# An antibody Fv against the bacterial toxin YoeB

Target, YoeB: MQTKIIQWDFDAWEDYLYWQTQDKKMLKKINQLVKDISRNPFEGIGKPEPLKGNLTGFWSRRIDGEHRLVYAVEDDKVLIFSCKGHYDD

Starting Fv, with heavy (HC) and light (LC) chains each numbered sequentially: VH: EVQLVQSGAEVKKPGESLKISCKGSGYTSRYYAFGWVRQMPGKGLEWMGYIVVGYNYPRYSEKFKVQVTISADKSISTAYLQWSSLKASDTAMYYCARAITDEEGGDTPWVWGQGTLVTVSS VL: DIVMTQTPLSLSVTPGQPASISCRSSQSLLHKEDDNALHWYLQKPGQSPQLLIYEASNRASGVPDRFSGSGSGTDFTLKISRVEAEDVGVYYCMQDLQLPITFGQGTKVEIK

All structures here were modeled, so every effect on binding is a prediction rather than a measurement.

## The CDR loops around YoeB N54 to F58

The first candidate combined HC Y31F, LC K32T and LC I101F. HC Y31 had rested against target Y87 and hydrogen-bonded through its backbone to target N54, LC K32 had formed a salt bridge with target E49, and LC I101 had no regular partner. The candidate scored below the starting design, which remained the running best. It could not be placed reliably on YoeB, so the cost of removing a positive charge beside target E49 was only a guess.

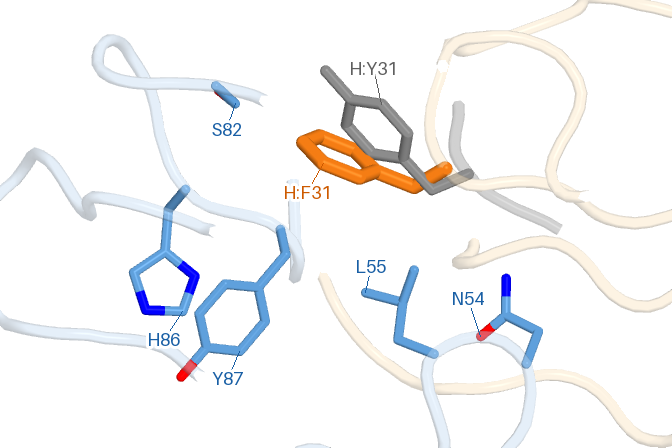
HC Y31F near target N54, L55 and Y87, with the old side chain gray, the new one orange and target residues blue. Here and below, any dashes link polar atoms that lie close in one sampled model; only those that persist from model to model count as bonds in the text.

Next, HC Y31W came with LC L97I and LC L99R. LC L97 had grazed target T56, while LC L99 had lain against target T56 and G57. These swaps were expected to hurt and were dropped. No dependable binding geometry emerged to show whether added bulk or charge was responsible.

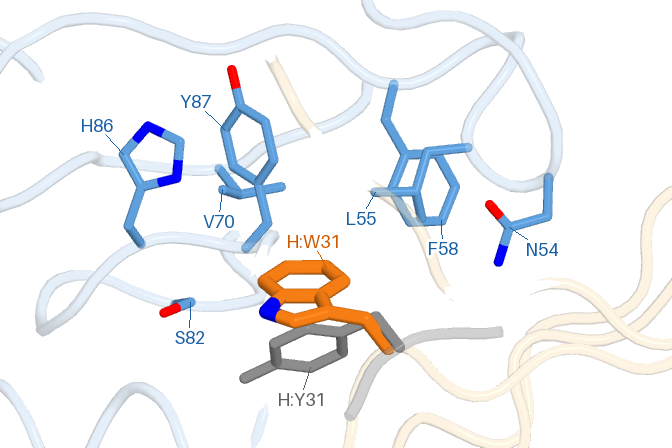
HC Y31W among target N54, L55, F58 and Y87.

The third candidate carried HC S29Y, Y32I, Y50W and Y55V. HC S29 and Y32 had brushed target N54, HC Y50 had hydrogen-bonded to the backbone of target T56, and HC Y55 had covered target L55, F58, V70 and F81. It scored below the start and was set aside. The modeled complex was too uncertain to implicate any one swap.

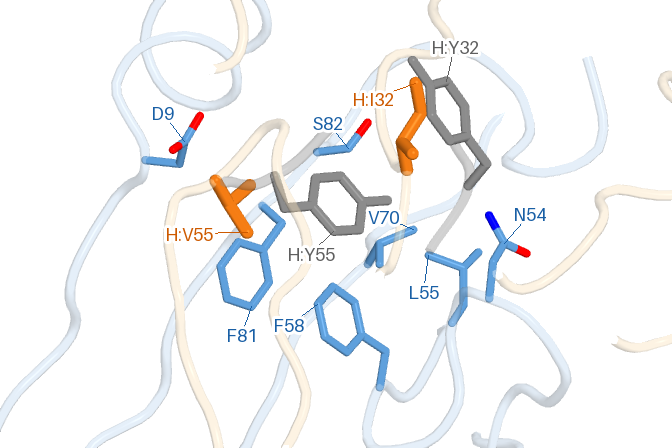
HC Y55V and Y32I with target N54, L55, F58, V70 and F81.

HC G54R and G105K replaced two glycines that had no consistent contact with YoeB. The pair scored above the start and became the running best. Neither new side chain found a steady partner, so contacts did not explain the gain, although a general attraction to acidic target residues was possible.

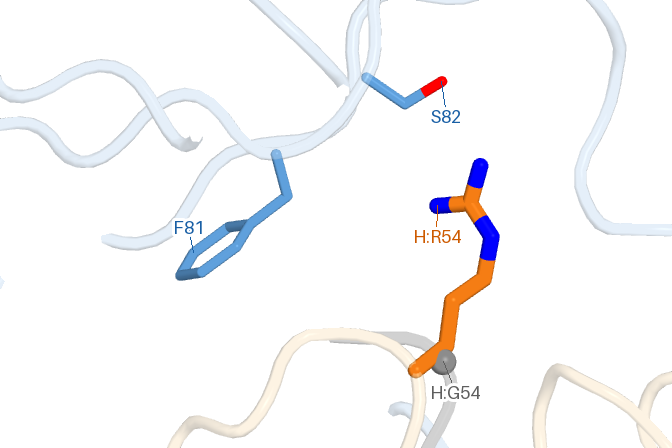
HC G54R near target F81 and S82.

HC Y32H and R59Y followed. HC Y32 had only skimmed target N54, whereas HC R59 had made a salt bridge with target E74 and a hydrogen bond to the backbone of target G57. The candidate scored about level with the running best and was not kept. HC H32 still skimmed target N54, and HC Y59 preserved the hydrogen bond while leaning on target G57 and F58. Aromatic packing may have compensated for the lost charge pair.

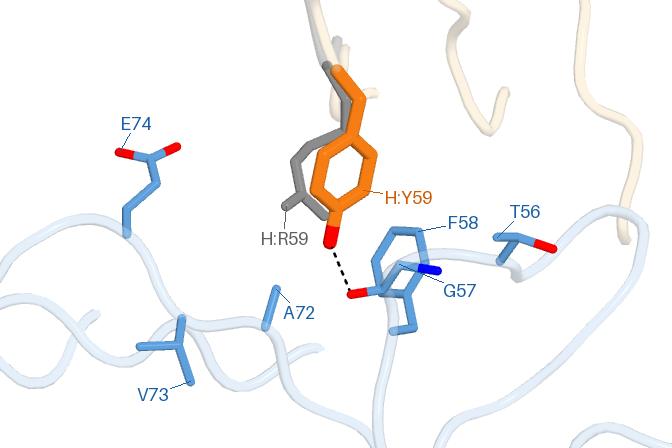
HC R59Y beside target G57, F58 and E74.

HC Y50R and Y57R changed two CDR-H2 tyrosines. The first had bonded to the backbone of target T56, and the second had bonded to target E74 while resting on target L79 and F81. This candidate scored far below the running best and was discarded. It gave no trustworthy placement, but two charged side chains plausibly made poor substitutes for rings beside a hydrophobic patch.

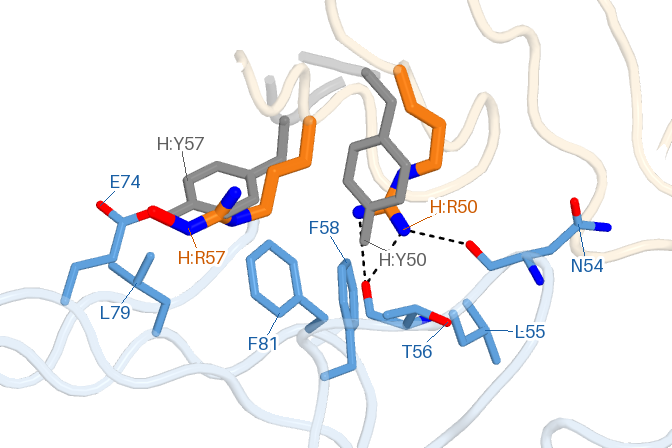
HC Y50R and Y57R with target T56, E74, L79 and F81.

## YoeB K52 and the strand surface

LC A37L was tried alone, at a position where alanine had made no lasting contact. It was expected to help and joined the running best. The leucine reached target K52, and its longer hydrocarbon side chain probably filled space against the lysine's aliphatic stem.

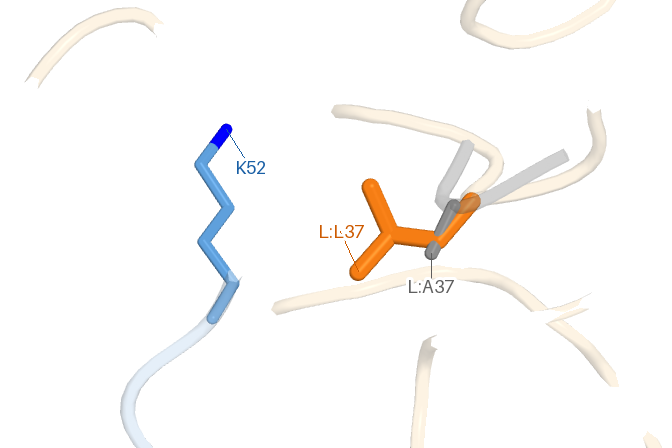
LC A37L next to target K52.

HC Y50L and Y57L revisited the tyrosines that had hydrogen-bonded to target T56 and E74, the latter tyrosine also covering target F58, L79 and F81. The leucines scored below the running best, so the tyrosines stayed. HC L50 lost steady contact, and HC L57 kept only target F58 and F81. HC R30, Y31 and A33 also lost interactions. Hydrophobicity alone seemed insufficient, with one or both sites needing tyrosine's reach and hydroxyl.

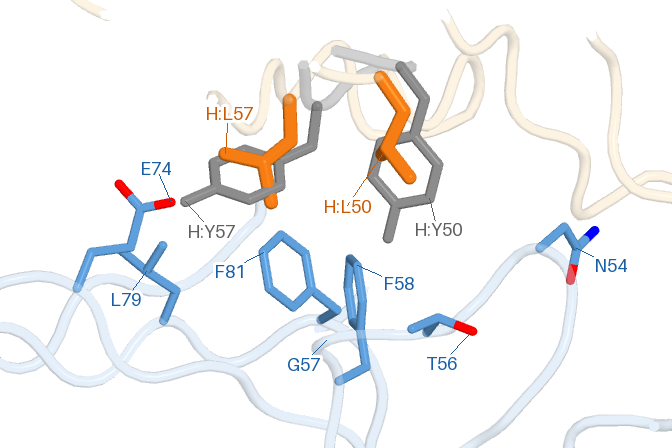
HC Y50L and Y57L with target T56, F58, E74, L79 and F81.

## The C-terminal tail of YoeB

The next candidate brought together HC Y32D, T101K and E103K. HC Y32 had lightly touched target N54, HC T101 had grazed target G53 and N54, and HC E103 had sat against the similarly charged target D88. It scored above the running best, and all three swaps were carried forward. HC D32 still brushed target N54, HC K101 just reached target D88, and HC K103 had no fixed partner. Some contacts with target N54 and D89 disappeared elsewhere. Relief of acid-to-acid repulsion was a likely explanation, though no swap was tested alone.

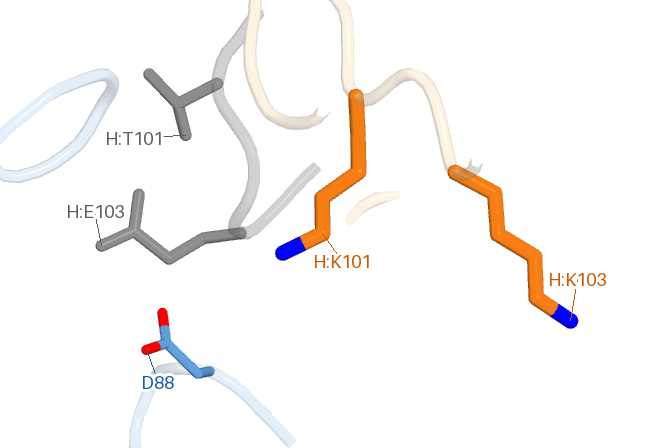
HC T101K and E103K near target D88, with the old binder superimposed on the new pose.

HC Y31F was then paired with LC E33S. The tyrosine had contacted target N54, L55 and Y87, while the glutamate had no stable partner. The pair was expected to make little difference, and the running best stood. HC F31 kept the packing but lost the backbone bond to target N54. LC S33 gained a hydrogen bond to target K52, and LC K32 one to the backbone of target P48, but the salt bridges from LC K32 to target E49 and LC E55 to target K52 vanished. Gains and losses may have canceled.

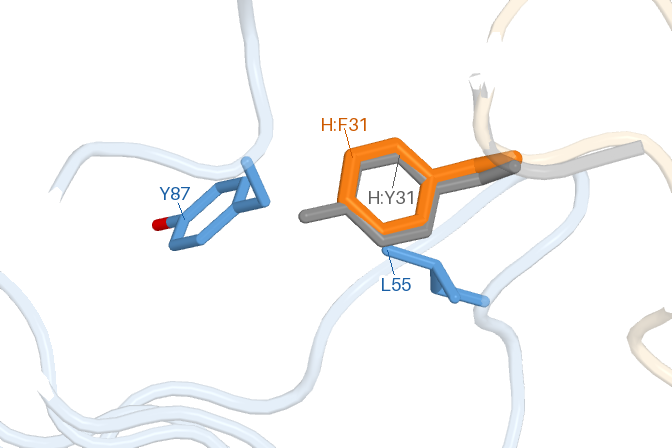
HC Y31F against target L55 and Y87.

Another candidate joined HC Y31F, A33T and K101Y with LC D96V. HC Y31 had the same partners as before, HC A33 had rested on target N54, HC K101 had grazed target D88, and the LC D96 backbone had bonded to target T56. The set scored below the running best and was dropped. Yet the backbone bonds survived, HC T33 added a hydrogen bond to target N54, and HC Y101 lay against target D88. The contacts offered no clear explanation, though losing a positive charge near the acidic tail could have mattered.

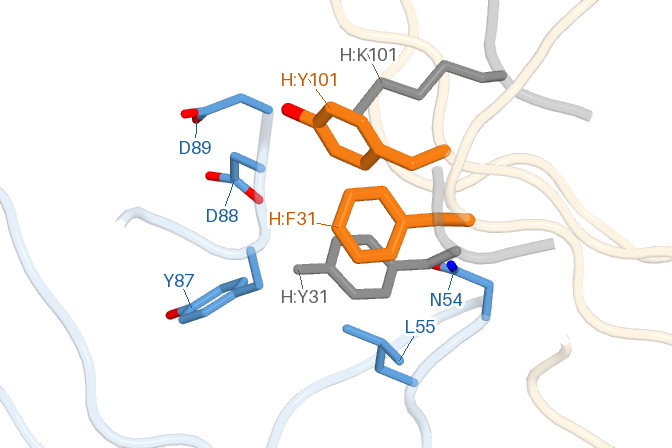
HC Y31F and K101Y with target N54, Y87, D88 and D89.

## CDR-H1, CDR-H2 and the surface around YoeB F81

HC A33T, Y55A and D107T were combined with LC E33S. HC A33 had touched target N54 and HC Y55 had covered target F58 and F81, while neither acidic residue had a steady contact. Scoring above the running best, this candidate replaced it. HC A55 still met target F81, LC S33 hydrogen-bonded to target K52, and both threonines made only glancing contacts. Elsewhere, HC R30 gained a salt bridge to target D15 and a hydrogen bond to target S82, and HC R54 paired with target D11. HC V52 lost target L55, and LC K32 lost its salt bridge. Removing the bulky ring may have let the arginines approach the acidic helix, but the credit belonged to the whole set.

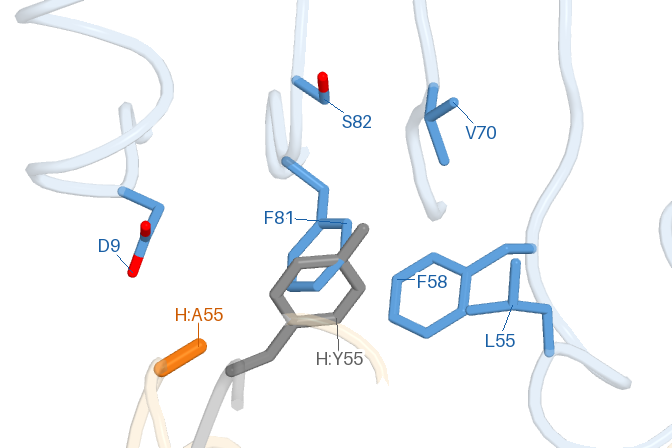
HC Y55A facing target L55, F58, V70 and F81.

HC D32Y restored the original tyrosine where the aspartate no longer had a regular contact. It scored about the same as the running best, and the aspartate was retained. The tyrosine found no partner either, suggesting that this position mattered little by then.

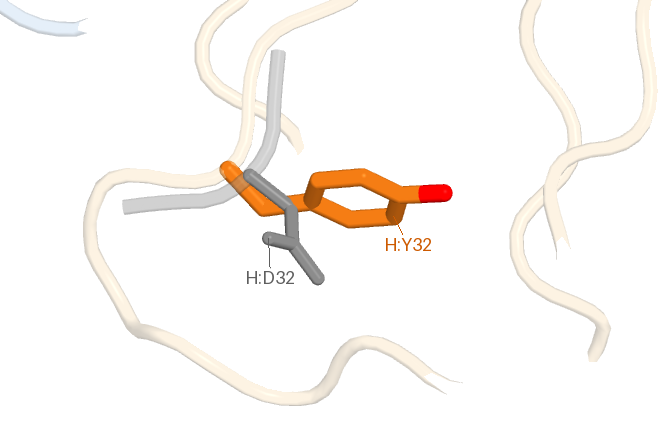
HC D32Y, with no target residue near enough to be drawn.

HC R30H and T107Q came next, with LC K32D and L99Q. HC R30 had engaged target D11, D15, F81 and S82, and HC T107 had skimmed target K52 and G53. LC K32 had contacted target P48 and P50, and LC L99 target T56 and G57. The combination was expected to hurt badly and was not kept. HC H30 held none of the arginine's contacts, LC D32 put a negative charge beside target E49, LC Q99 kept only target T56, and HC Q107 remained peripheral. The hydrogen bonds from HC Y50 and LC S33 also disappeared. The lost arginine network and the new repulsion were both plausible causes.

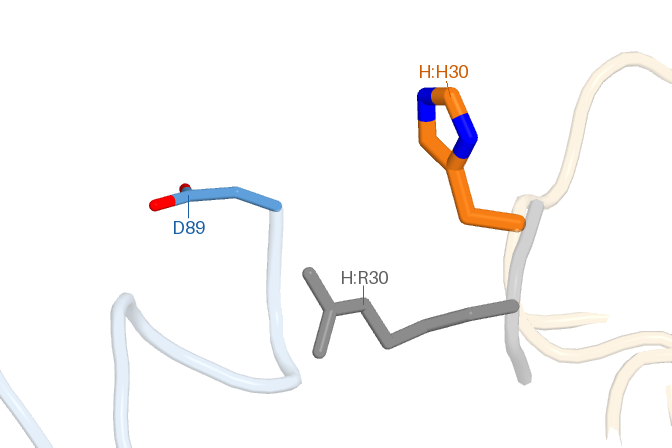
HC R30H with target D89, the old binder overlaid on the new pose.

HC Y31F was also tried with HC V52L. The tyrosine had bonded through its backbone to target N54 and touched target L55, F81 and Y87, while the valine had rested on target F58 and F81. The pair scored above the running best and was adopted. HC F31 kept target N54, L55 and Y87 and exchanged target F81 for V70 and S82, while HC L52 kept the valine's partners. HC T33 and R54 gained hydrogen bonds to the target backbone. A closer hydrophobic fit seemed likely, but given the mixed results of earlier candidates containing HC Y31F, phenylalanine alone could not be credited.

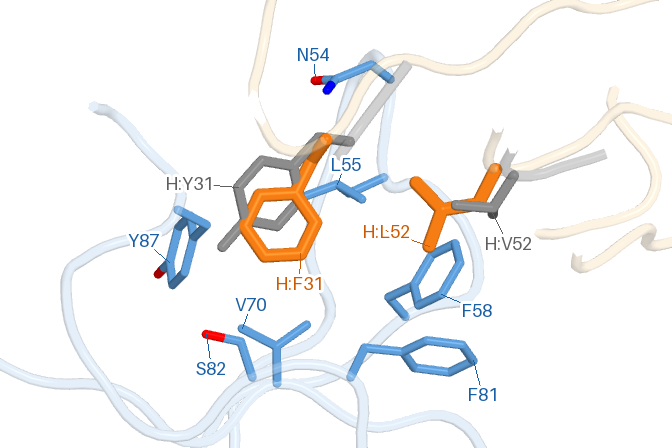
HC Y31F and V52L among target L55, F58, V70, F81 and Y87.

## The whole interface

That candidate was the best overall and scored far above the starting design.

Its sequence: VH: EVQLVQSGAEVKKPGESLKISCKGSGYTSRFDTFGWVRQMPGKGLEWMGYILVRANYPRYSEKFKVQVTISADKSISTAYLQWSSLKASDTAMYYCARAIKDKEKGTTPWVWGQGTLVTVSS VL: DIVMTQTPLSLSVTPGQPASISCRSSQSLLHKSDDNLLHWYLQKPGQSPQLLIYEASNRASGVPDRFSGSGSGTDFTLKISRVEAEDVGVYYCMQDLQLPITFGQGTKVEIK

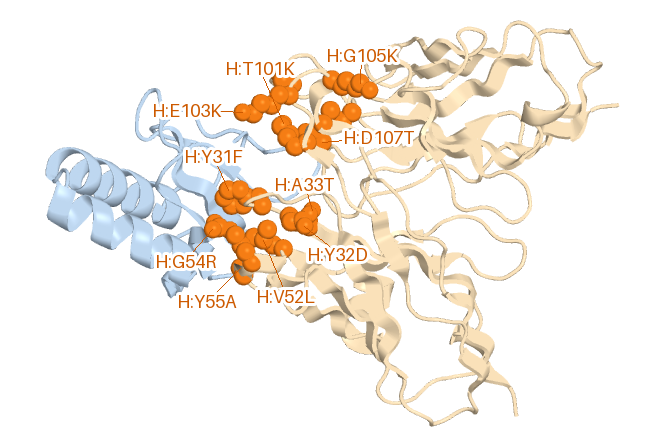
The final complex, with YoeB pale blue, the Fv pale orange and side chains that differ from the start as orange spheres.

The predictions favored a hydrophobic center over target L55, F58, V70, L79 and F81. It was built from an aromatic ring at HC 31, leucine at HC 52 and hydrogen-bonding tyrosines at HC 50 and 57, with alanine sufficient at HC 55.

Around that center, they favored positive side chains facing YoeB's acids: HC R30 and R54 toward target D11 and D15, HC K101 at target D88, and HC R59 at target E74, where tyrosine did about as well. Target K52 suited a mixed setting of acidic LC D35, polar LC S33 and aliphatic LC L37, while LC L99 covered target T56 and G57.

The changes to avoid, all inferred from grouped swaps, were replacing the HC 50 and 57 tyrosines, giving up HC R30 or LC L99, and placing acidic side chains beside target E49 or D88.